A minibinder against a Bacillaceae DUF2513 protein

Let's begin with a phenylalanine near the very end of the target's chain, an aromatic ring on which several binder side chains converge. It belongs to a largely helical site on a DUF2513 domain-containing protein from Bacillaceae, and our binder has 68 residues and three helices. Nothing here is measured: the structures and outcomes all come from a structure prediction model.

The target sequence: MKRDMDLIRRIMLEVESMEDTTRLYNVSFDDVPKELVNYHVKLLIDAGLVEGQCLYGTQYSVKSLTWNGHEFLDNAKNPSVWSKTKSFVAEKGGSASMSIMMELVKQFALKQFELE

The starting binder: NSPHNYPKISDEQYEDTMELIRMLKIWFALSPEIMAILDDLKRATKDKNLDLVKLYLRVLIAAMERMQ

Computed backbone of the complex, before any changes:
Amino acid sequence: MKRDMDLIRRIMLEVESMEDTTRLYNVSFDDVPKELVNYHVKLLIDAGLVEGQCLYGTQYSVKSLTWNGHEFLDNAKNPSVWSKTKSFVAEKGGSASMSIMMELVKQFALKQFELE
Amino acid sequence: NSPHNYPKISDEQYEDTMELIRMLKIWFALSPEIMAILDDLKRATKDKNLDLVKLYLRVLIAAMERMQ
Repeated sequence: MKRDMDLIRRIMLEVESMEDTTRLYNVSFDDVPKELVNYHVKLLIDAGLVEGQCLYGTQYSVKSLTWNGHEFLDNAKNPSVWSKTKSFVAEKGGSASMSIMMELVKQFALKQFELE
Repeated sequence: NSPHNYPKISDEQYEDTMELIRMLKIWFALSPEIMAILDDLKRATKDKNLDLVKLYLRVLIAAMERMQ
């Protein structure tokens, strides 16, 4: 399954909206397959952006955003940063590789700091 | 150079580096090693410390090369 950055942002907004941080919730959307949402929740928990747990070995449920999750979402709410991120991913065929991201950093370092 | 008297980055360099860090934290959220380097780069950037920013950019690139 491919990473969907819009879905990630949407899931995190839903988690942020939850008032009771002591409960586990199953995030779902009527317009998104449940398996796809579950995969992205797994990614967010594994990344340390969302606190949650796996139930029955297959279902990932959420409690709250972590501190790093809040920082990520604050960046994703910034229209300039989010649009730029999405444009970069789309330009590279919808997926970034380590070599593509490394080249981005190298070009940035050269351009902004003359670092070769 | 003392900790209080180091070459400074420009305002443009500050803003562009902070934006790069935000983008990379999205892409490397699952990599603890990269995230730690990005935190160091962020601190260096907030201190406007040109030498440390250059250092952590090199450390970042080296880590990415090793993980390829």

That ring is the target's F113, met by binder Q13, L50, V53, K54 and L57. The binder's first and third helices make most of the contact, covering a greasy stretch that includes target M98, M101, V105 and F108. Mutations are always in the binder, and we compare each trial with the running best, initially the starting design.

Trial 1. With E19F/W27F/A29F, the binder is predicted to bind much more tightly. Position 19, in the first helix, gives up a salt bridge to target K84 and lays a ring against S80, V81 and K84. The smaller ring at 27 keeps target V89 and M101. In the following loop, where alanine only grazed target L49, F29 nestles among M5, I8, A47, L49 and F72. Binder K25 also gains a salt bridge to target E71. Filling that hydrophobic pocket plausibly helps, though no single mutation can take the credit. All three go into the running best.

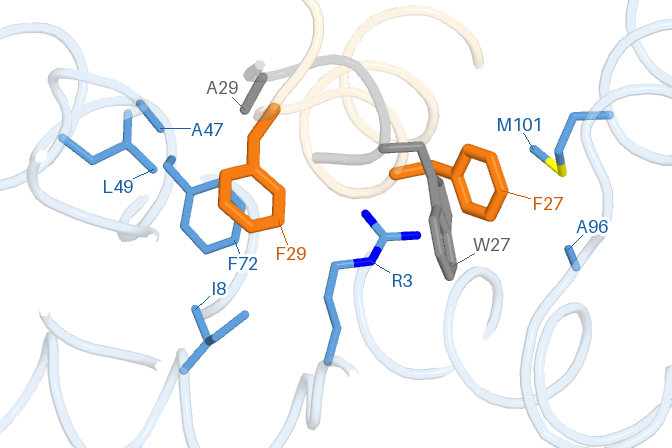
W27F and A29F near target I8, A47, L49, F72 and M101, with old side chains in gray, new ones in orange and target residues in blue. The close-ups each come from a single predicted structure, whose polar contacts are dashed; the discussion ignores those that don't recur across predictions.

Trial 2. D16K is predicted to bind much more weakly. The first-helix aspartate hydrogen-bonds to target Q112 and rests on F108. Lysine keeps only F108 and brings a positive charge near target K111, while binder F19 loses target S80 and K84. In this background, the lost bond and the repulsion may both count. We keep the running best.

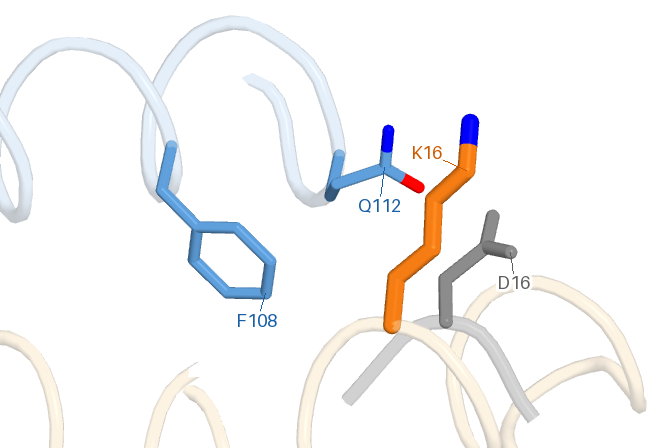
D16K beside target F108 and Q112.

Trial 3. For T17G/F19L/L60K, predicted binding is much weaker. Beforehand, T17 brushes target F108 and F113, F19 covers S80, V81 and K84, and third-helix L60 meets V105. Afterwards the model cannot place the binder reliably, so we have no new contacts to read. Glycine can destabilize a helix and lysine suits greasy surroundings poorly, but those remain guesses.

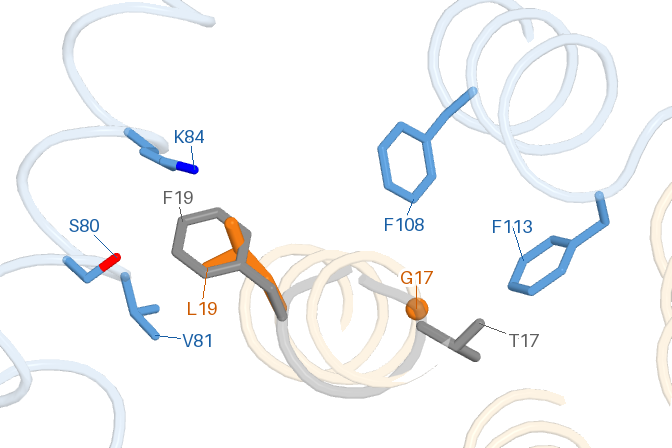
F19L and T17G with target S80, V81, K84, F108 and F113.

Trial 4. M23L alone gives much weaker predicted binding. This first-helix methionine touches target K84, T85 and L104; leucine keeps T85 and picks up M101 instead of the others. Nearby, binder F19 loses target S80, R22 loses V81, and K25 loses its salt bridge to E71. Perhaps a branched side chain cannot settle where the flexible methionine does, so M23 stays.

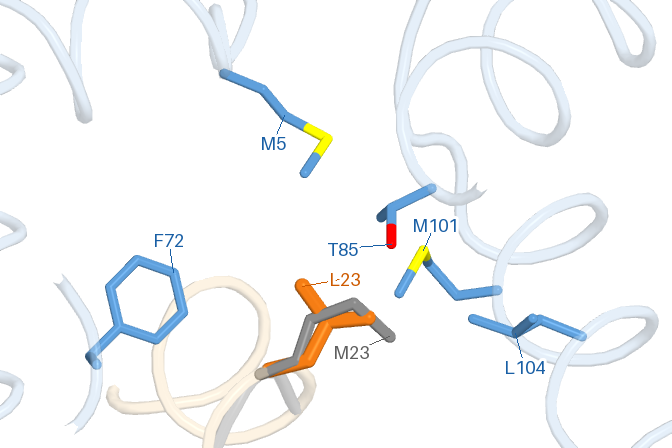
M23L with target T85, M101 and L104, the old binder laid onto the new pose.

Trial 5. The M64L variant is predicted to bind more weakly. Both side chains reach from the third helix to target M101, M102 and V105, so the contacts don't explain the drop. We retain methionine.

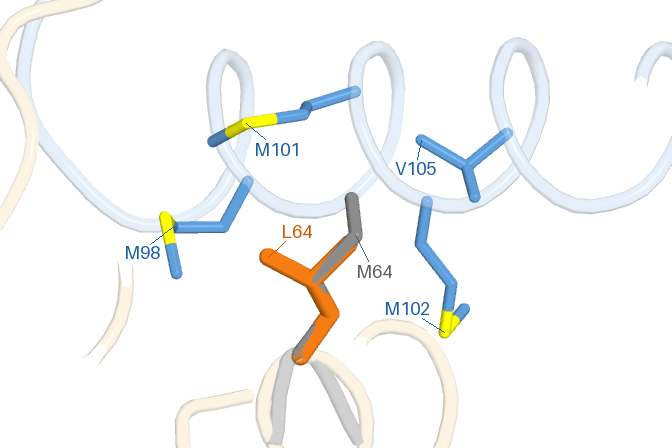
M64L with target M98, M101, M102 and V105, the old binder laid onto the new pose.

Trial 6. F19S/R22K/R58S leaves the binder predicted to bind much more weakly. Serine at 19 holds nothing consistently, lysine at 22 loses target V81 and only skims N75, and serine at 58, in the third helix, hardly reaches L115. Binder F27 and F28 gain target F88, but I26 loses F72 and W82. Shorter side chains seem to leave too much of the site uncovered.

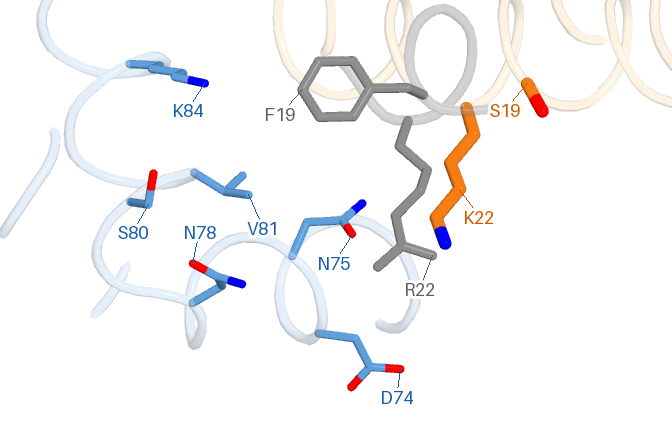
R22K and F19S near target N75, S80, V81 and K84.

Trial 7. With R22D/K25R/F28V, all in the first helix, predicted binding is much weaker. Position 22 moves from target N75 and V81 to F72, position 25 loses its salt bridge to E71, and valine at 28 keeps M101 but not M98. The whole binder sits differently, with F19 sliding toward target N75, A76 and W82, so we cannot single out a cause.

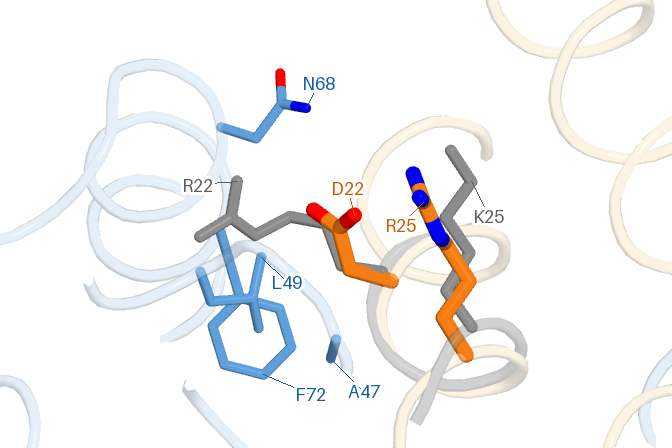
R22D and K25R with target A47, L49, N68 and F72, the old binder laid onto the new pose.

Trial 8. M35Q is predicted to bind more tightly. Position 35 lies in the second helix, and neither side chain makes lasting contact with the target. Elsewhere, binder M23 gains target M101, I26 gains A76, and K25 now leans on E71. Any effect is presumably indirect. We carry Q35 forward.

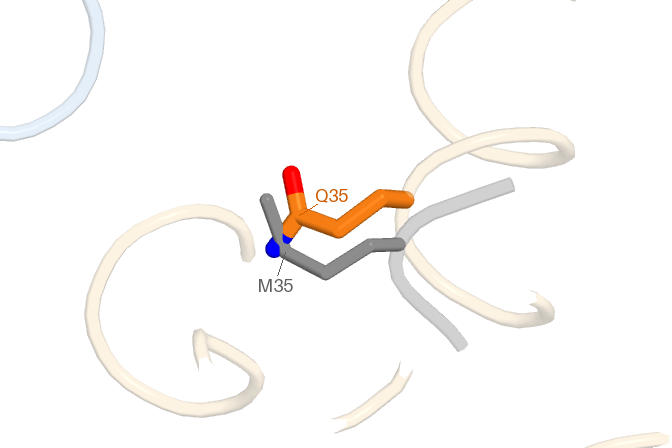
M35Q, with no target residue close enough to be drawn.

Trial 9. Combining D16K/L30D/L50Y gives tighter predicted binding. K16 again keeps target F108 without the hydrogen bond to Q112. In the loop, position 30 trades a nonpolar contact with target A47 for a salt bridge to R3. In the third helix, Y50 still lies against target F113 and adds a hydrogen bond to its backbone, though binder K54 loses L115. Since D16K alone fared badly in trial 2, the new polar contacts may outweigh it, or its effect may depend on the background. All three join the running best.

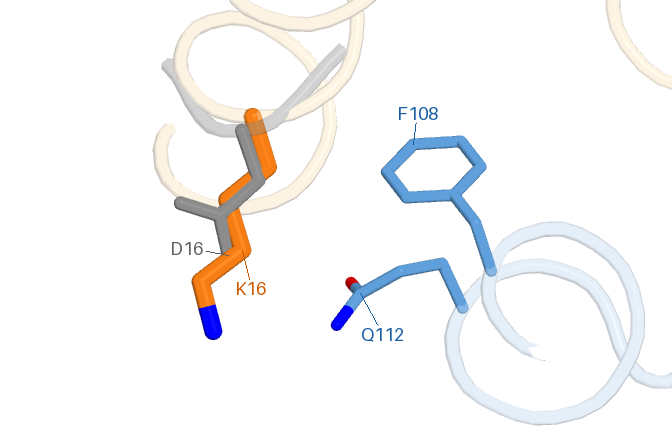
D16K with target F108 and Q112.

Trial 10. F19W/R58L/E65K is predicted to bind much more weakly. Tryptophan keeps target V81 and K84 and hydrogen-bonds to S80, while leucine at 58 still meets L115. The clearest loss is in the third helix, where E65 pairs with target K106 and rests on M102; lysine breaks that salt bridge and just grazes M102. The charge reversal is a reasonable suspect, although it is not tested alone.

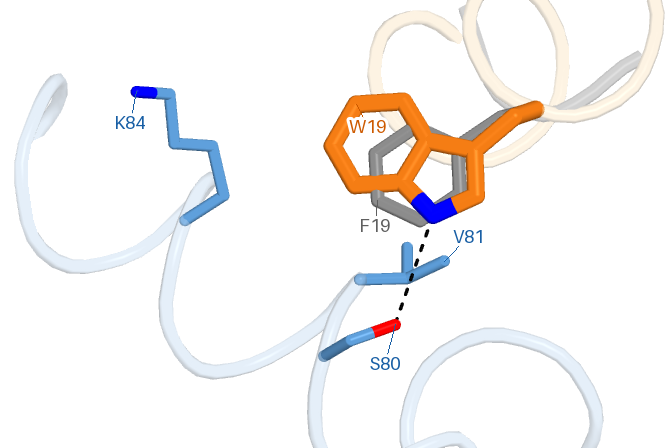
F19W beside target S80, V81 and K84.

Trial 11. On making F19L/I26Y/K54L, we get much weaker predicted binding. The model finds no trustworthy placement, so we know only what is replaced: F19 on its patch, K54 against target F113, and first-helix I26, enclosed by target F72, N75, A76, W82 and T85. Tyrosine may be too bulky for that hollow, but F19L also appears in trial 3, which ends the same way.

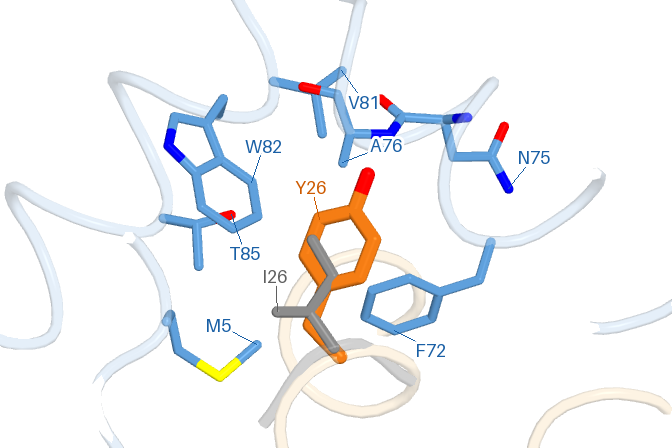
I26Y among target F72, N75, A76, W82 and T85.

Trial 12. The F29I/K54S/M67T binder is predicted to bind much more weakly. Isoleucine at 29 keeps target I8, L49 and F72 but lets go of M5 and A47. Position 54 swaps target F113 for L115, and threonine at 67, late in the third helix, nearly loses M98. Each side chain is smaller, so poorer hydrophobic coverage is a likely shared cause.

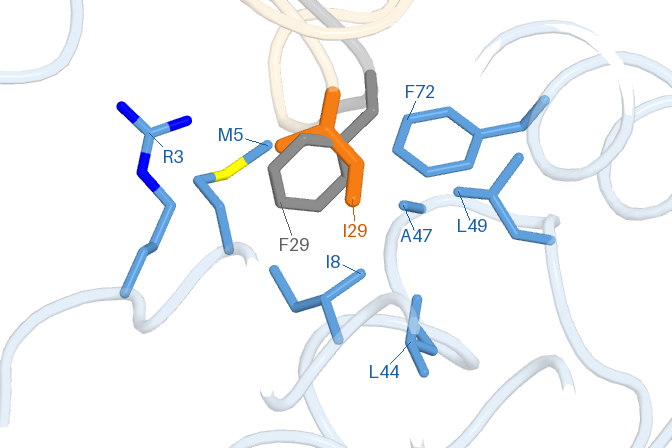
F29I with target M5, I8, A47, L49 and F72.

Trial 13. R22Q/F29H/E65K yields much weaker predicted binding. The binder changes position, and histidine at 29 leaves the hydrophobic pocket to touch target L43 and hydrogen-bond to R3. Glutamine at 22 abandons target N75 and V81 for L49, N68 and F72, bonding to the backbone of the latter two. Position 65 again loses target K106. The new hydrogen bonds apparently cannot make up for what is lost.

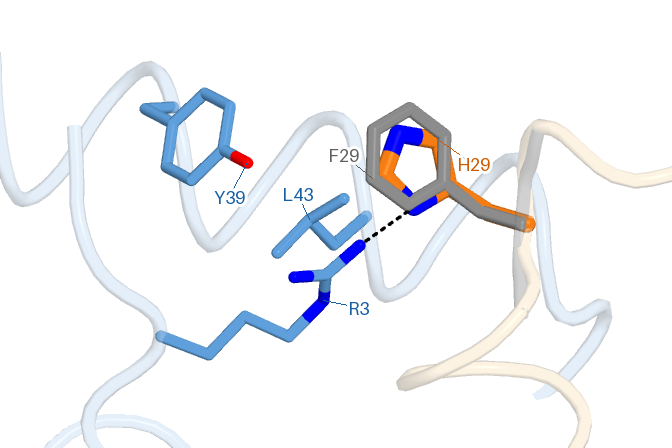
F29H with target R3, Y39 and L43, the old binder laid onto the new pose.

Trial 14. K54F is predicted to bind about as tightly as the running best. The ring keeps lysine's contact with target F113 and adds L115, but binder R58 loses L115. That looks like an even exchange, and we stay with lysine.

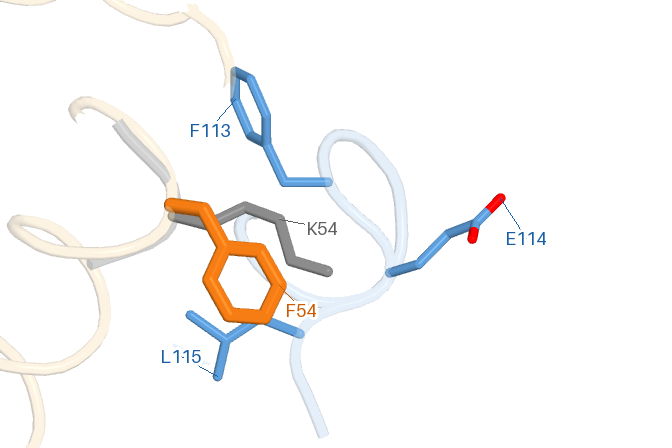
K54F beside target F113, E114 and L115.

Trial 15. With K25R, the binder is predicted to bind more weakly. Lysine lies along target E71 and forms a salt bridge with it, whereas arginine only brushes F72 and N75. Binder K42 loses its own bridge to E71, although D39 no longer sits near that like charge. The pairing seems to depend on side-chain shape as well as charge, and K25 remains.

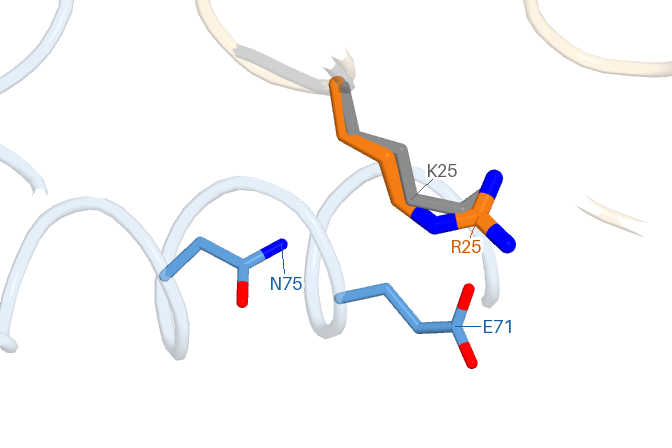
K25R with target E71 and N75.

Trial 16. Predicted binding is much weaker with T17I/F27L/L60I. Isoleucine at 17 makes firmer contact with target F108 and F113, and position 60 still only skims V105. Leucine at 27 keeps target M101 and gains T85, but loses F88, V89 and S97, while binder Y50 loses its hydrogen bond to the F113 backbone. Those losses may outweigh the gain at 17.

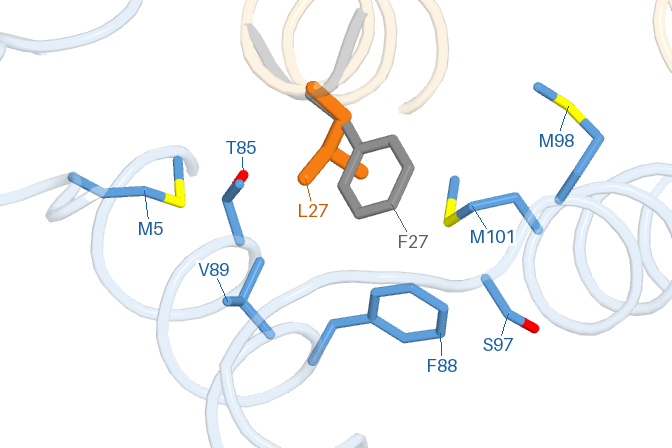
F27L with target T85, F88, V89, S97 and M101.

The overall best is therefore the design from trial 9, carrying D16K/E19F/W27F/A29F/L30D/M35Q/L50Y. It is predicted to bind much more tightly than the starting binder, and its modelled interface is confident.

Its sequence: NSPHNYPKISDEQYEKTMFLIRMLKIFFFDSPEIQAILDDLKRATKDKNYDLVKLYLRVLIAAMERMQ

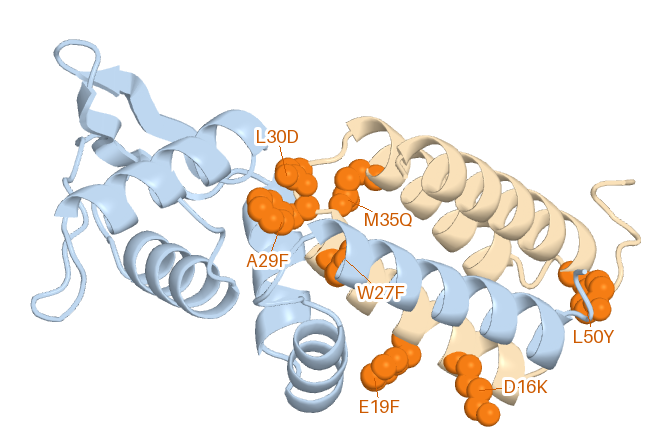
The whole final complex, with the target in pale blue, the binder in pale orange and the side chains that differ from the start as orange spheres.

So what does this target want? The predictions favor broad hydrophobic coverage by the first helix and its loop: phenylalanine at binder 19 against target S80, V81 and K84, at 27 against F88, V89 and M101, and at 29 in the pocket of M5, I8, A47, L49 and F72, with isoleucine at 26 beside W82. Most of that evidence comes from combined mutations. Single mutations support methionine over leucine at 23 and 64, lysine over arginine at 25, and glutamine over methionine at 35, away from the interface.

Around this core, the favored design matches charges: binder K25 and K42 with target E71, D30 with R3, and E65 with K106. Target F113, where we began, takes a tyrosine at binder 50 that offers both a ring and a hydrogen bond, with lysine or phenylalanine serving equally at 54. The predictions argue against shrinking the hydrophobic anchors, replacing R22, reversing the charge at 65, or introducing D16K by itself. Even conservative swaps deserve caution, because this site appears to care about shape as much as chemistry.